# Minibinder design against an Asp23/Gls24 family protein

The target is an Asp23/Gls24 family envelope stress response protein from Saccharopolyspora.

Target sequence: MSAPVAEAQDAGERGSLEIDRGVLRKIVEHAASGVPGVARTRRGPSAKLSGPAEELRIRLDLPVSYPEPVRETARAVREAVSEELERLADAGVLNVEVTVSALVPAARRNRVE

Starting binder sequence: MPPRRVKRFELRDSEGRVIGYARFEVDEDGEEIVAKLEIIAKTLEELDEALDLFQEAADEFLQ

Backbone model:
């Protein structure tokens, strides 16, 4: 576990440090992946961020577990993402728009019986 | 070659307005369902409604 890393160029020289978008994106995707109802897939959640770090707008494509309620999963993701961005990057979140890219059913694997 | 099932849904609010579209595709032998949710809604309330309607569409597609 390591702290977020700022760009190596004269970090902290000014009061308004620009946080790497890749770092913010990874925080978002990681926070989302830990939410119950978000399915574990190869690609995982995919995020796009826009706006300044104090007013981030986030679009997030989720693979979701089925039949868990998608609305509740989305709500939990919005909460988790906002909390982690504020905690780890002191970033402000204006909104998180959640979309769905896959359904992963809780299927039985039994092909023989 | 594998059998393919594809279905599209218009997601309509209580006033009949389309607030999103859902598309589902699954191979009958596959373990993965490809879903695409396109949301037209602009408010959190409409977004949440679109997600509920998406869930209902998924229920119909899988049943």
């Amino acid at each position: 576990m390591s702290a977020p890393v700022a760009e190596a160029q004269d970090a902290g020289e000014r009061g308004s440090l620009e946080i790497d978008r890749g770092v913010l994106r990874k925080i978002v995707e990681h926070a989302a992946s830990g939410v119950p109802g978000v399915a574990r897939t190869r690609r995982g959640p995919s995020a796009k961020l826009s706006g300044p770090a104090e007013e981030l707008r986030i679009r997030l494509d989720l693979p979701v577990s089925y039949p868990e309620p998608v609305r509740e999963t989305a709500r939990a993701v919005r909460e988790a993402v906002s909390e982690e961005l504020e905690r780890l990057a002191d970033a402000g979140v204006l909104n998180v728009e959640v979309t769905v890219s896959a359904l992963v059913p809780a299927a039985r694997r039994n092909r023989v019986e | 070659m594998p059998p393919r099932r594809v279905k599209r849904f218009e997601l309509r609010d209580s006033e009949g307005r389309v607030i999103g579209y859902a598309r589902f595709e699954v191979d009958e032998d596959g373990e993965e369902i490809v879903a695409k949710l396109e949301i037209i809604a602009k408010t959190l309330e409409e977004l949440d409604e679109a997600l509920d309607l998406f869930q209902e569409a998924a229920d119909e597609f899988l049943q």

All structures and binding effects described here are computational predictions, and none comes from an experimental measurement.

## Strand 3 and the loop before it

Step 1 makes two changes in strand 3 of the binder, Ile33Val and Leu37Met. Ile33 lies against target Leu103 and Pro105, Leu37 lies against Val100, and they form backbone hydrogen bonds with Leu103 and Val100, respectively. The variant is predicted to bind more tightly and becomes the parent, the design on which further changes are made. Val33 keeps both interactions with Leu103 but loses Pro105, while Met37 trades Val100 and its hydrogen bond for contact with Thr99. Binder Ala35 now meets Val100, and binder Leu47 meets Glu97. The strand may settle into a better fit, though neither change can be credited alone.

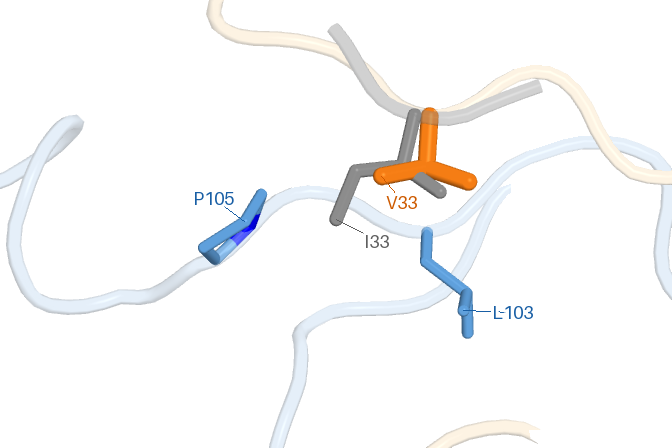
Ile33Val is shown near target Leu103 and Pro105, with the old side chain in gray, the new one in orange and target residues in blue. The close-ups each come from a single predicted structure, whose polar contacts are dashed; the description keeps to bonds found in a majority of the models.

Step 2, Ala35Leu, alters a binder residue that touches target Val100 and pairs with the backbone of Ser101. The change is computed to be strongly unfavorable and is dropped. No reliable bound arrangement emerges. Leucine is probably too long for a place where the two backbones run so close together.

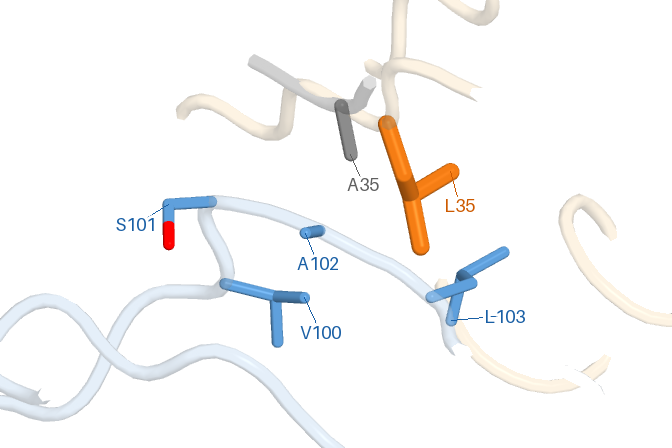
Ala35Leu is overlaid on the parent's pose beside target Val100, Ser101, Ala102 and Leu103.

Step 3 combines Glu31Trp and Glu32Ser in the preceding loop, where Glu31 grazes target Pro105 and Glu32 rests on Ala102. The pair is expected to reduce affinity and is not kept. Trp31 reaches target Arg108, but Ser32 has no stable partner. The new aromatic contact may not make up for losing Ala102, although the two effects are not separated.

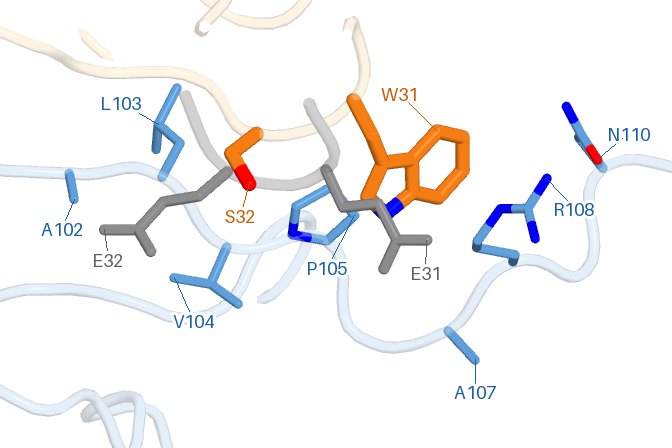
Glu31Trp and Glu32Ser are shown with target residues including Ala102, Pro105 and Arg108.

## The sheet and helix 1

Step 4 brings together Ala35Met in strand 3 and Asp48Glu and Leu51Val in helix 1. Ala35 adjoins target Val100 and Ser101, Asp48 touches Arg71 and forms a salt bridge with Arg78, and Leu51 contacts Val70. This variant is predicted to bind far more weakly, so the parent stands. The complex cannot be modelled with confidence. Methionine may crowd position 35, as leucine seems to, but the helix changes could also contribute.

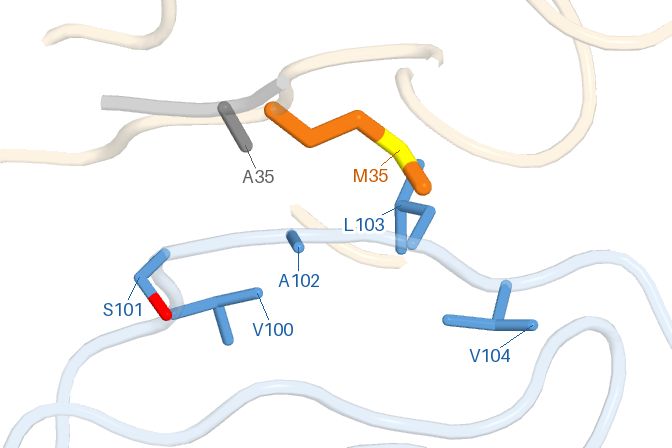
Ala35Met is overlaid on the parent's pose beside target residues Val100 to Val104.

In step 5, Asp48Asn removes the charge from the binder residue that touches target Arg71 and pairs with Arg78. Predicted affinity is essentially unchanged, and the parent keeps its aspartate. Asn48 stays against Arg71 without the salt bridge, while binder Leu44 meets Arg78 and binder Glu31 forms a salt bridge with Arg111. Either the charge at position 48 adds little or these new contacts offset its loss.

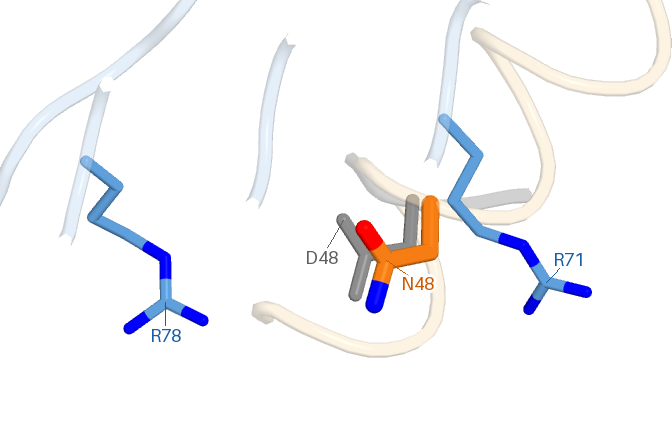
Asp48Asn is shown with target Arg71 and Arg78.

Step 6 replaces three charged binder residues through Glu32Phe, Lys36Ile and Asp59Ile. Glu32 contacts target Ala102, Lys36 only brushes Val100, and Asp59 hydrogen bonds to Tyr66. The set is computed to be highly unfavorable and is discarded. It gives no dependable binding mode. Isoleucine cannot supply the side-chain hydrogen bond to Tyr66, which is one plausible cost among the three changes.

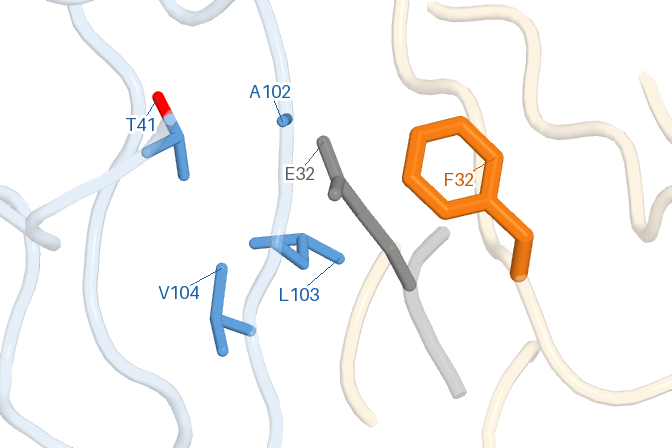
Glu32Phe is overlaid on the parent's pose near target Thr41, Ala102, Leu103 and Val104.

Step 7 makes Phe24Leu in strand 2, Met37Val in strand 3 and Asp59Glu in the helix. The old residues touch target Leu103, touch Thr99 and hydrogen bond to Tyr66, respectively. Together the changes are expected to reduce affinity sharply, and none is retained. The binder's placement becomes uncertain. Two smaller side chains could leave gaps against the target strand, and the longer acid could be poorly placed for Tyr66, but the cause is unresolved.

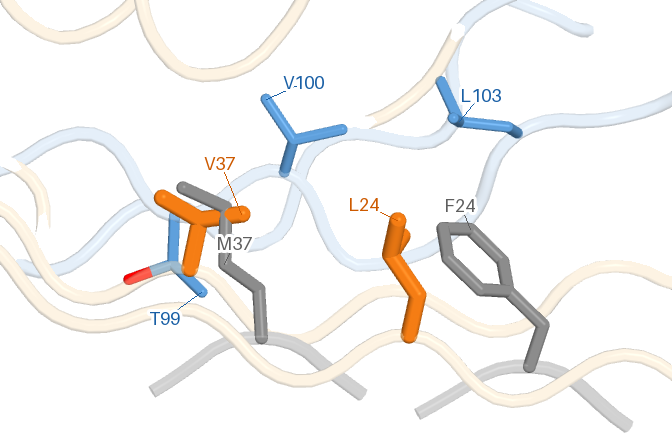
Met37Val and Phe24Leu are shown with target Thr99, Val100 and Leu103.

## Helix 1 opposite Val70 and Arg71

Step 8, Leu51Gln, puts an amide where the binder's leucine meets target Val70. The variant is predicted to bind more weakly and is set aside. Gln51 touches Val70 and Arg71 and hydrogen bonds to the backbone of Val98, and binder Phe54 also reaches Val70. However, binder Leu47 loses Glu97, and binder Gln55 loses its hydrogen bond to Pro67. The new bond probably does not repay the cost of placing a polar group in nonpolar surroundings and disturbing its neighbors.

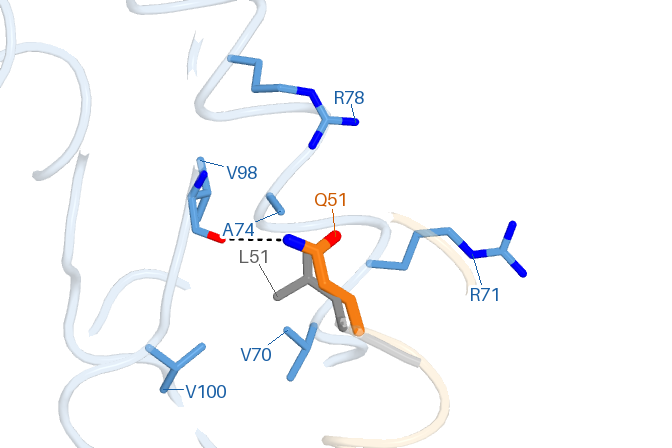
Leu51Gln is shown among target residues including Val70, Arg71, Val98 and Val100.

Step 9 is Asp52Phe, at a binder residue that lies along target Arg71 and forms a salt bridge with it. The change is computed to be unfavorable, and Asp52 stays. The ring touches Arg71 but cannot pair with its charge. Binder Met37 gains Val100, yet Glu32 loses Ala102, and Ala35 loses both Val100 and its backbone bond to Ser101. The salt bridge may therefore help hold the whole binder in position.

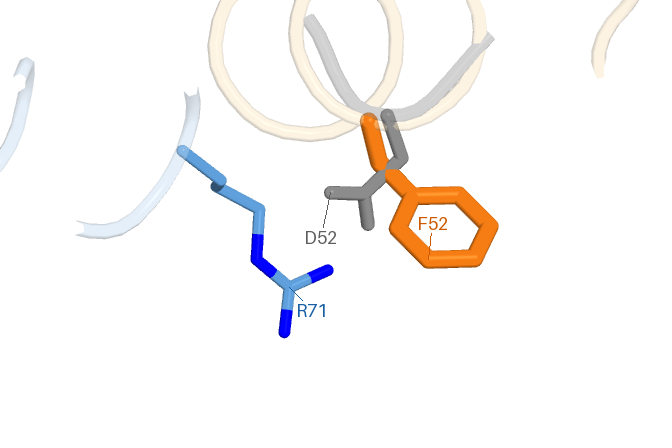
Asp52Phe is shown with target Arg71.

## The loop, the sheet and the Tyr66 contact

Step 10 pairs Glu32Asn with Asp59Thr. In the parent, Glu32 rests on target Ala102 and Asp59 hydrogen bonds to Tyr66. The variant is expected to have reduced affinity and is not carried forward. Thr59 preserves the hydrogen bond, whereas Asn32 only skims Leu103, Val104 and Pro105. Binder Gln55 gains a bond to the backbone of Glu68, and binder Leu47 loses Glu97. Looser loop contact is a possible explanation, but the lost charge at position 59 may matter too.

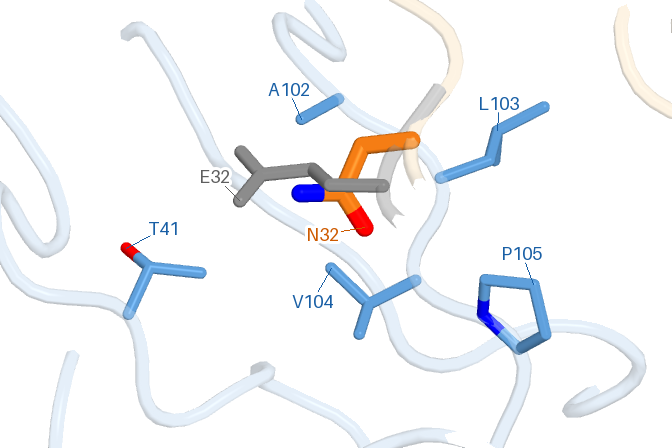
Glu32Asn is shown with target Thr41 and residues Ala102 to Pro105.

Step 11 introduces Phe24Trp and Glu32Arg at the binder positions that touch target Leu103 and Ala102, respectively. Binding is predicted to be much weaker, and the parent is unchanged. No well-defined complex is obtained. The larger ring might crowd Leu103, or the reversed charge might suit the loop poorly near the target's arginine-rich tail.

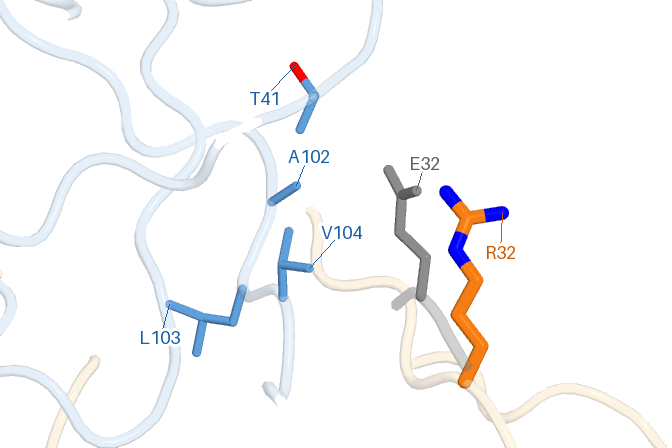
Glu32Arg is shown near target Thr41, Ala102, Leu103 and Val104.

Step 12, Ala35Val, returns to the binder residue that touches target Val100 and pairs with Ser101. The change is computed to be favorable, and this variant becomes the parent. Val35 keeps the backbone bond and fits against Val100, Ser101 and Ala102. Binder Met37 gains Val100 and Phe54 gains Val70, while Glu32 loses Ala102 and Gln55 no longer nestles against Val70. Valine is short, branched and well suited to strands, so it likely fills space that alanine leaves empty without needing the room that leucine does.

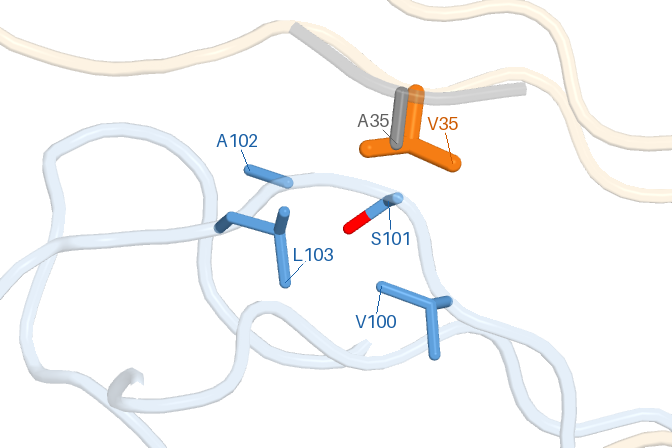
Ala35Val is shown with target Val100, Ser101, Ala102 and Leu103.

## Helix 1 and the binder's C terminus

In step 13, Gln55Val replaces a binder side chain that hydrogen bonds to the backbone of target Pro67 and Val70. It is expected to reduce affinity greatly and is rejected. The model finds no convincing way to dock the variant. Valine has neither the reach nor the polar groups for these bonds, and it is less suited to a helix, so an important anchor is probably lost.

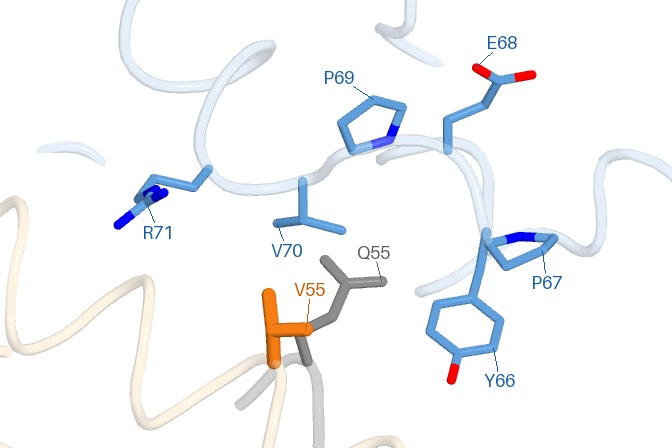
Gln55Val is shown beside target residues Tyr66 to Arg71.

Step 14 makes Leu44Gln and Glu49Asp in the helix and Gln63Asn at the binder's C terminus. None of the old residues has a persistent target contact. The variant is predicted to bind more tightly and takes over as the parent. Gln44 lies against target Arg78, Asp49 lightly touches Arg71, and Asn63 hydrogen bonds to Tyr66. Binder Glu32 also regains Ala102. These polar side chains appear to extend the rim of the interface, though their individual contributions are unknown.

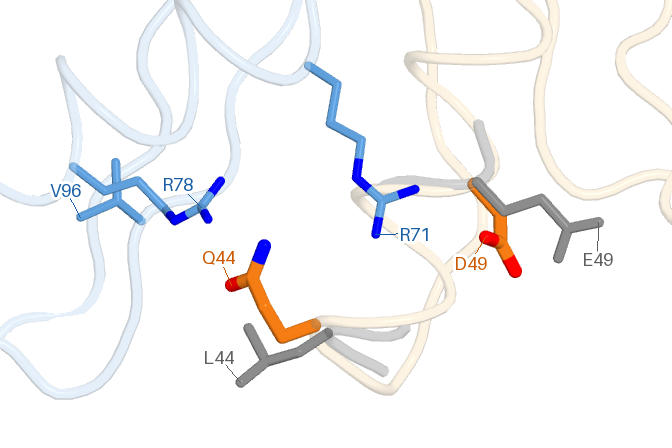
Leu44Gln and Glu49Asp are shown with target Arg71, Arg78 and Val96.

Step 15, Leu62Tyr, changes a binder residue that leans on target Tyr66. It is computed to be unfavorable, so leucine remains. Tyr62 still contacts Tyr66, but the hydrogen bond from binder Asn63 disappears. The bulkier ring may displace the end of the chain without adding a useful interaction.

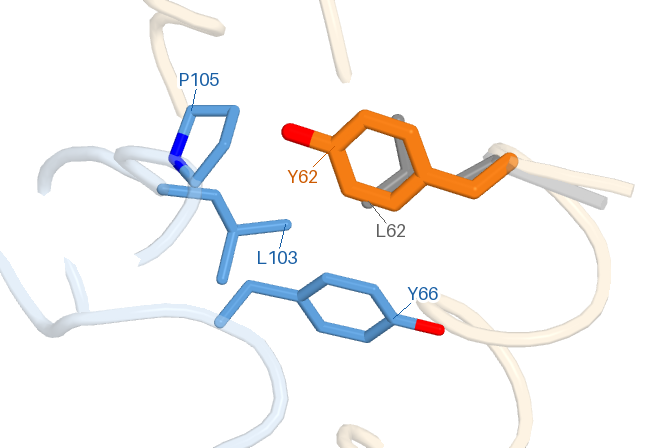
Leu62Tyr is shown with target Tyr66, Leu103 and Pro105.

## Strand 3 and its neighboring contacts

Step 16 combines Val35Asn with Ala58Val. In this parent, Val35 contacts target residues Val100 through Leu103 and pairs with the backbone of Ser101, while Ala58 in the helix sits against Tyr66. The pair is expected to cause a large drop in affinity and is not adopted. No trustworthy bound structure results. Asparagine would put an amide into a largely nonpolar site, and valine could crowd Tyr66, so either may be responsible.

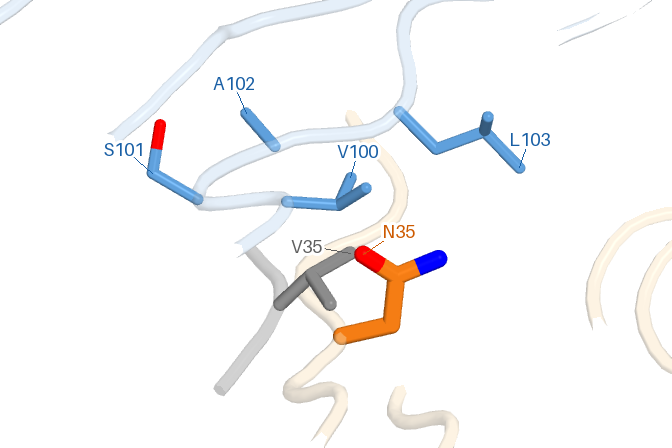
Val35Asn is shown with target Val100, Ser101, Ala102 and Leu103.

Step 17 is Met37Phe, where the binder's methionine lies across target Thr99 and Val100. The variant is predicted to bind far more weakly, and Met37 is kept. Phe37 touches the same residues, but binder Glu32 loses Ala102, Ile39 loses Thr99 and Leu47 loses Glu97. A rigid ring may push the strands apart where a flexible methionine can adapt.

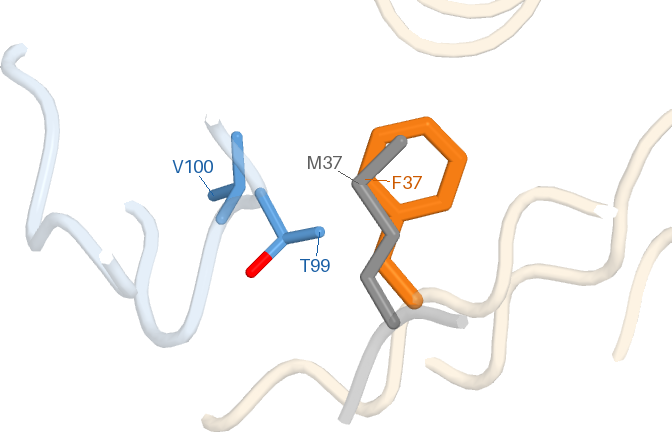
Met37Phe is shown with target Thr99 and Val100.

## The whole interface

The best design overall is the one made in step 14. It carries Ile33Val, Ala35Val, Leu37Met, Leu44Gln, Glu49Asp and Gln63Asn, has a confidently modelled interface, and is predicted to bind far more tightly than the starting design.

Final binder sequence: MPPRRVKRFELRDSEGRVIGYARFEVDEDGEEVVVKMEIIAKTQEELDDALDLFQEAADEFLN

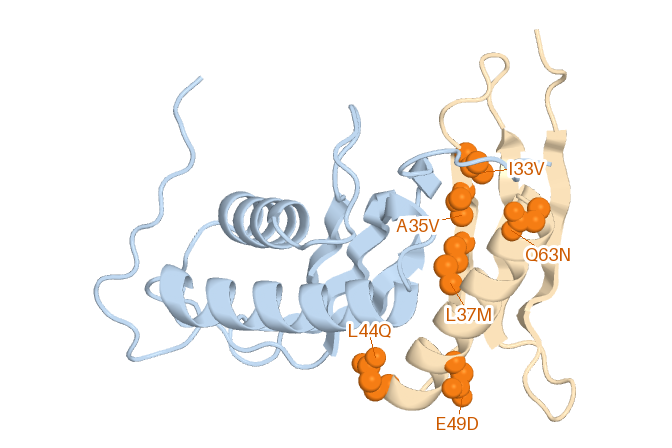
The final complex is shown with the target in pale blue, the binder in pale orange and the side chains that differ from the start as orange spheres.

The predictions favor a binder strand that pairs with the backbone of target Ser101 and Leu103 and presents modestly sized nonpolar side chains. Valine is the best residue tried at binder position 35, and Val33 with Met37 is favored as a pair. Binder Phe24 and Phe54 cover target Leu103, with Phe54 also reaching Val70 and Val100, and position 51 prefers leucine to glutamine beside Val70.

Along the helix, the predictions favor Gln55 for hydrogen bonds to the backbone of target Pro67 and Val70, and Asp52 for a salt bridge with Arg71. Position 48 accepts either aspartate or asparagine. Target Tyr66 is surrounded by binder Ala58 and Leu62 and the hydrogen-bonding Asp59 and Asn63, the last favored as part of a polar set with Gln44 and Asp49.

The changes to avoid, on these predictions, are leucine at binder position 35, aromatic rings at 37, 52 or 62, glutamine at 51 and valine at 55. Every variant that replaces Glu32 or Asp59 is also predicted to bind more weakly, but each carries other changes, so the case for keeping those two acids is less certain.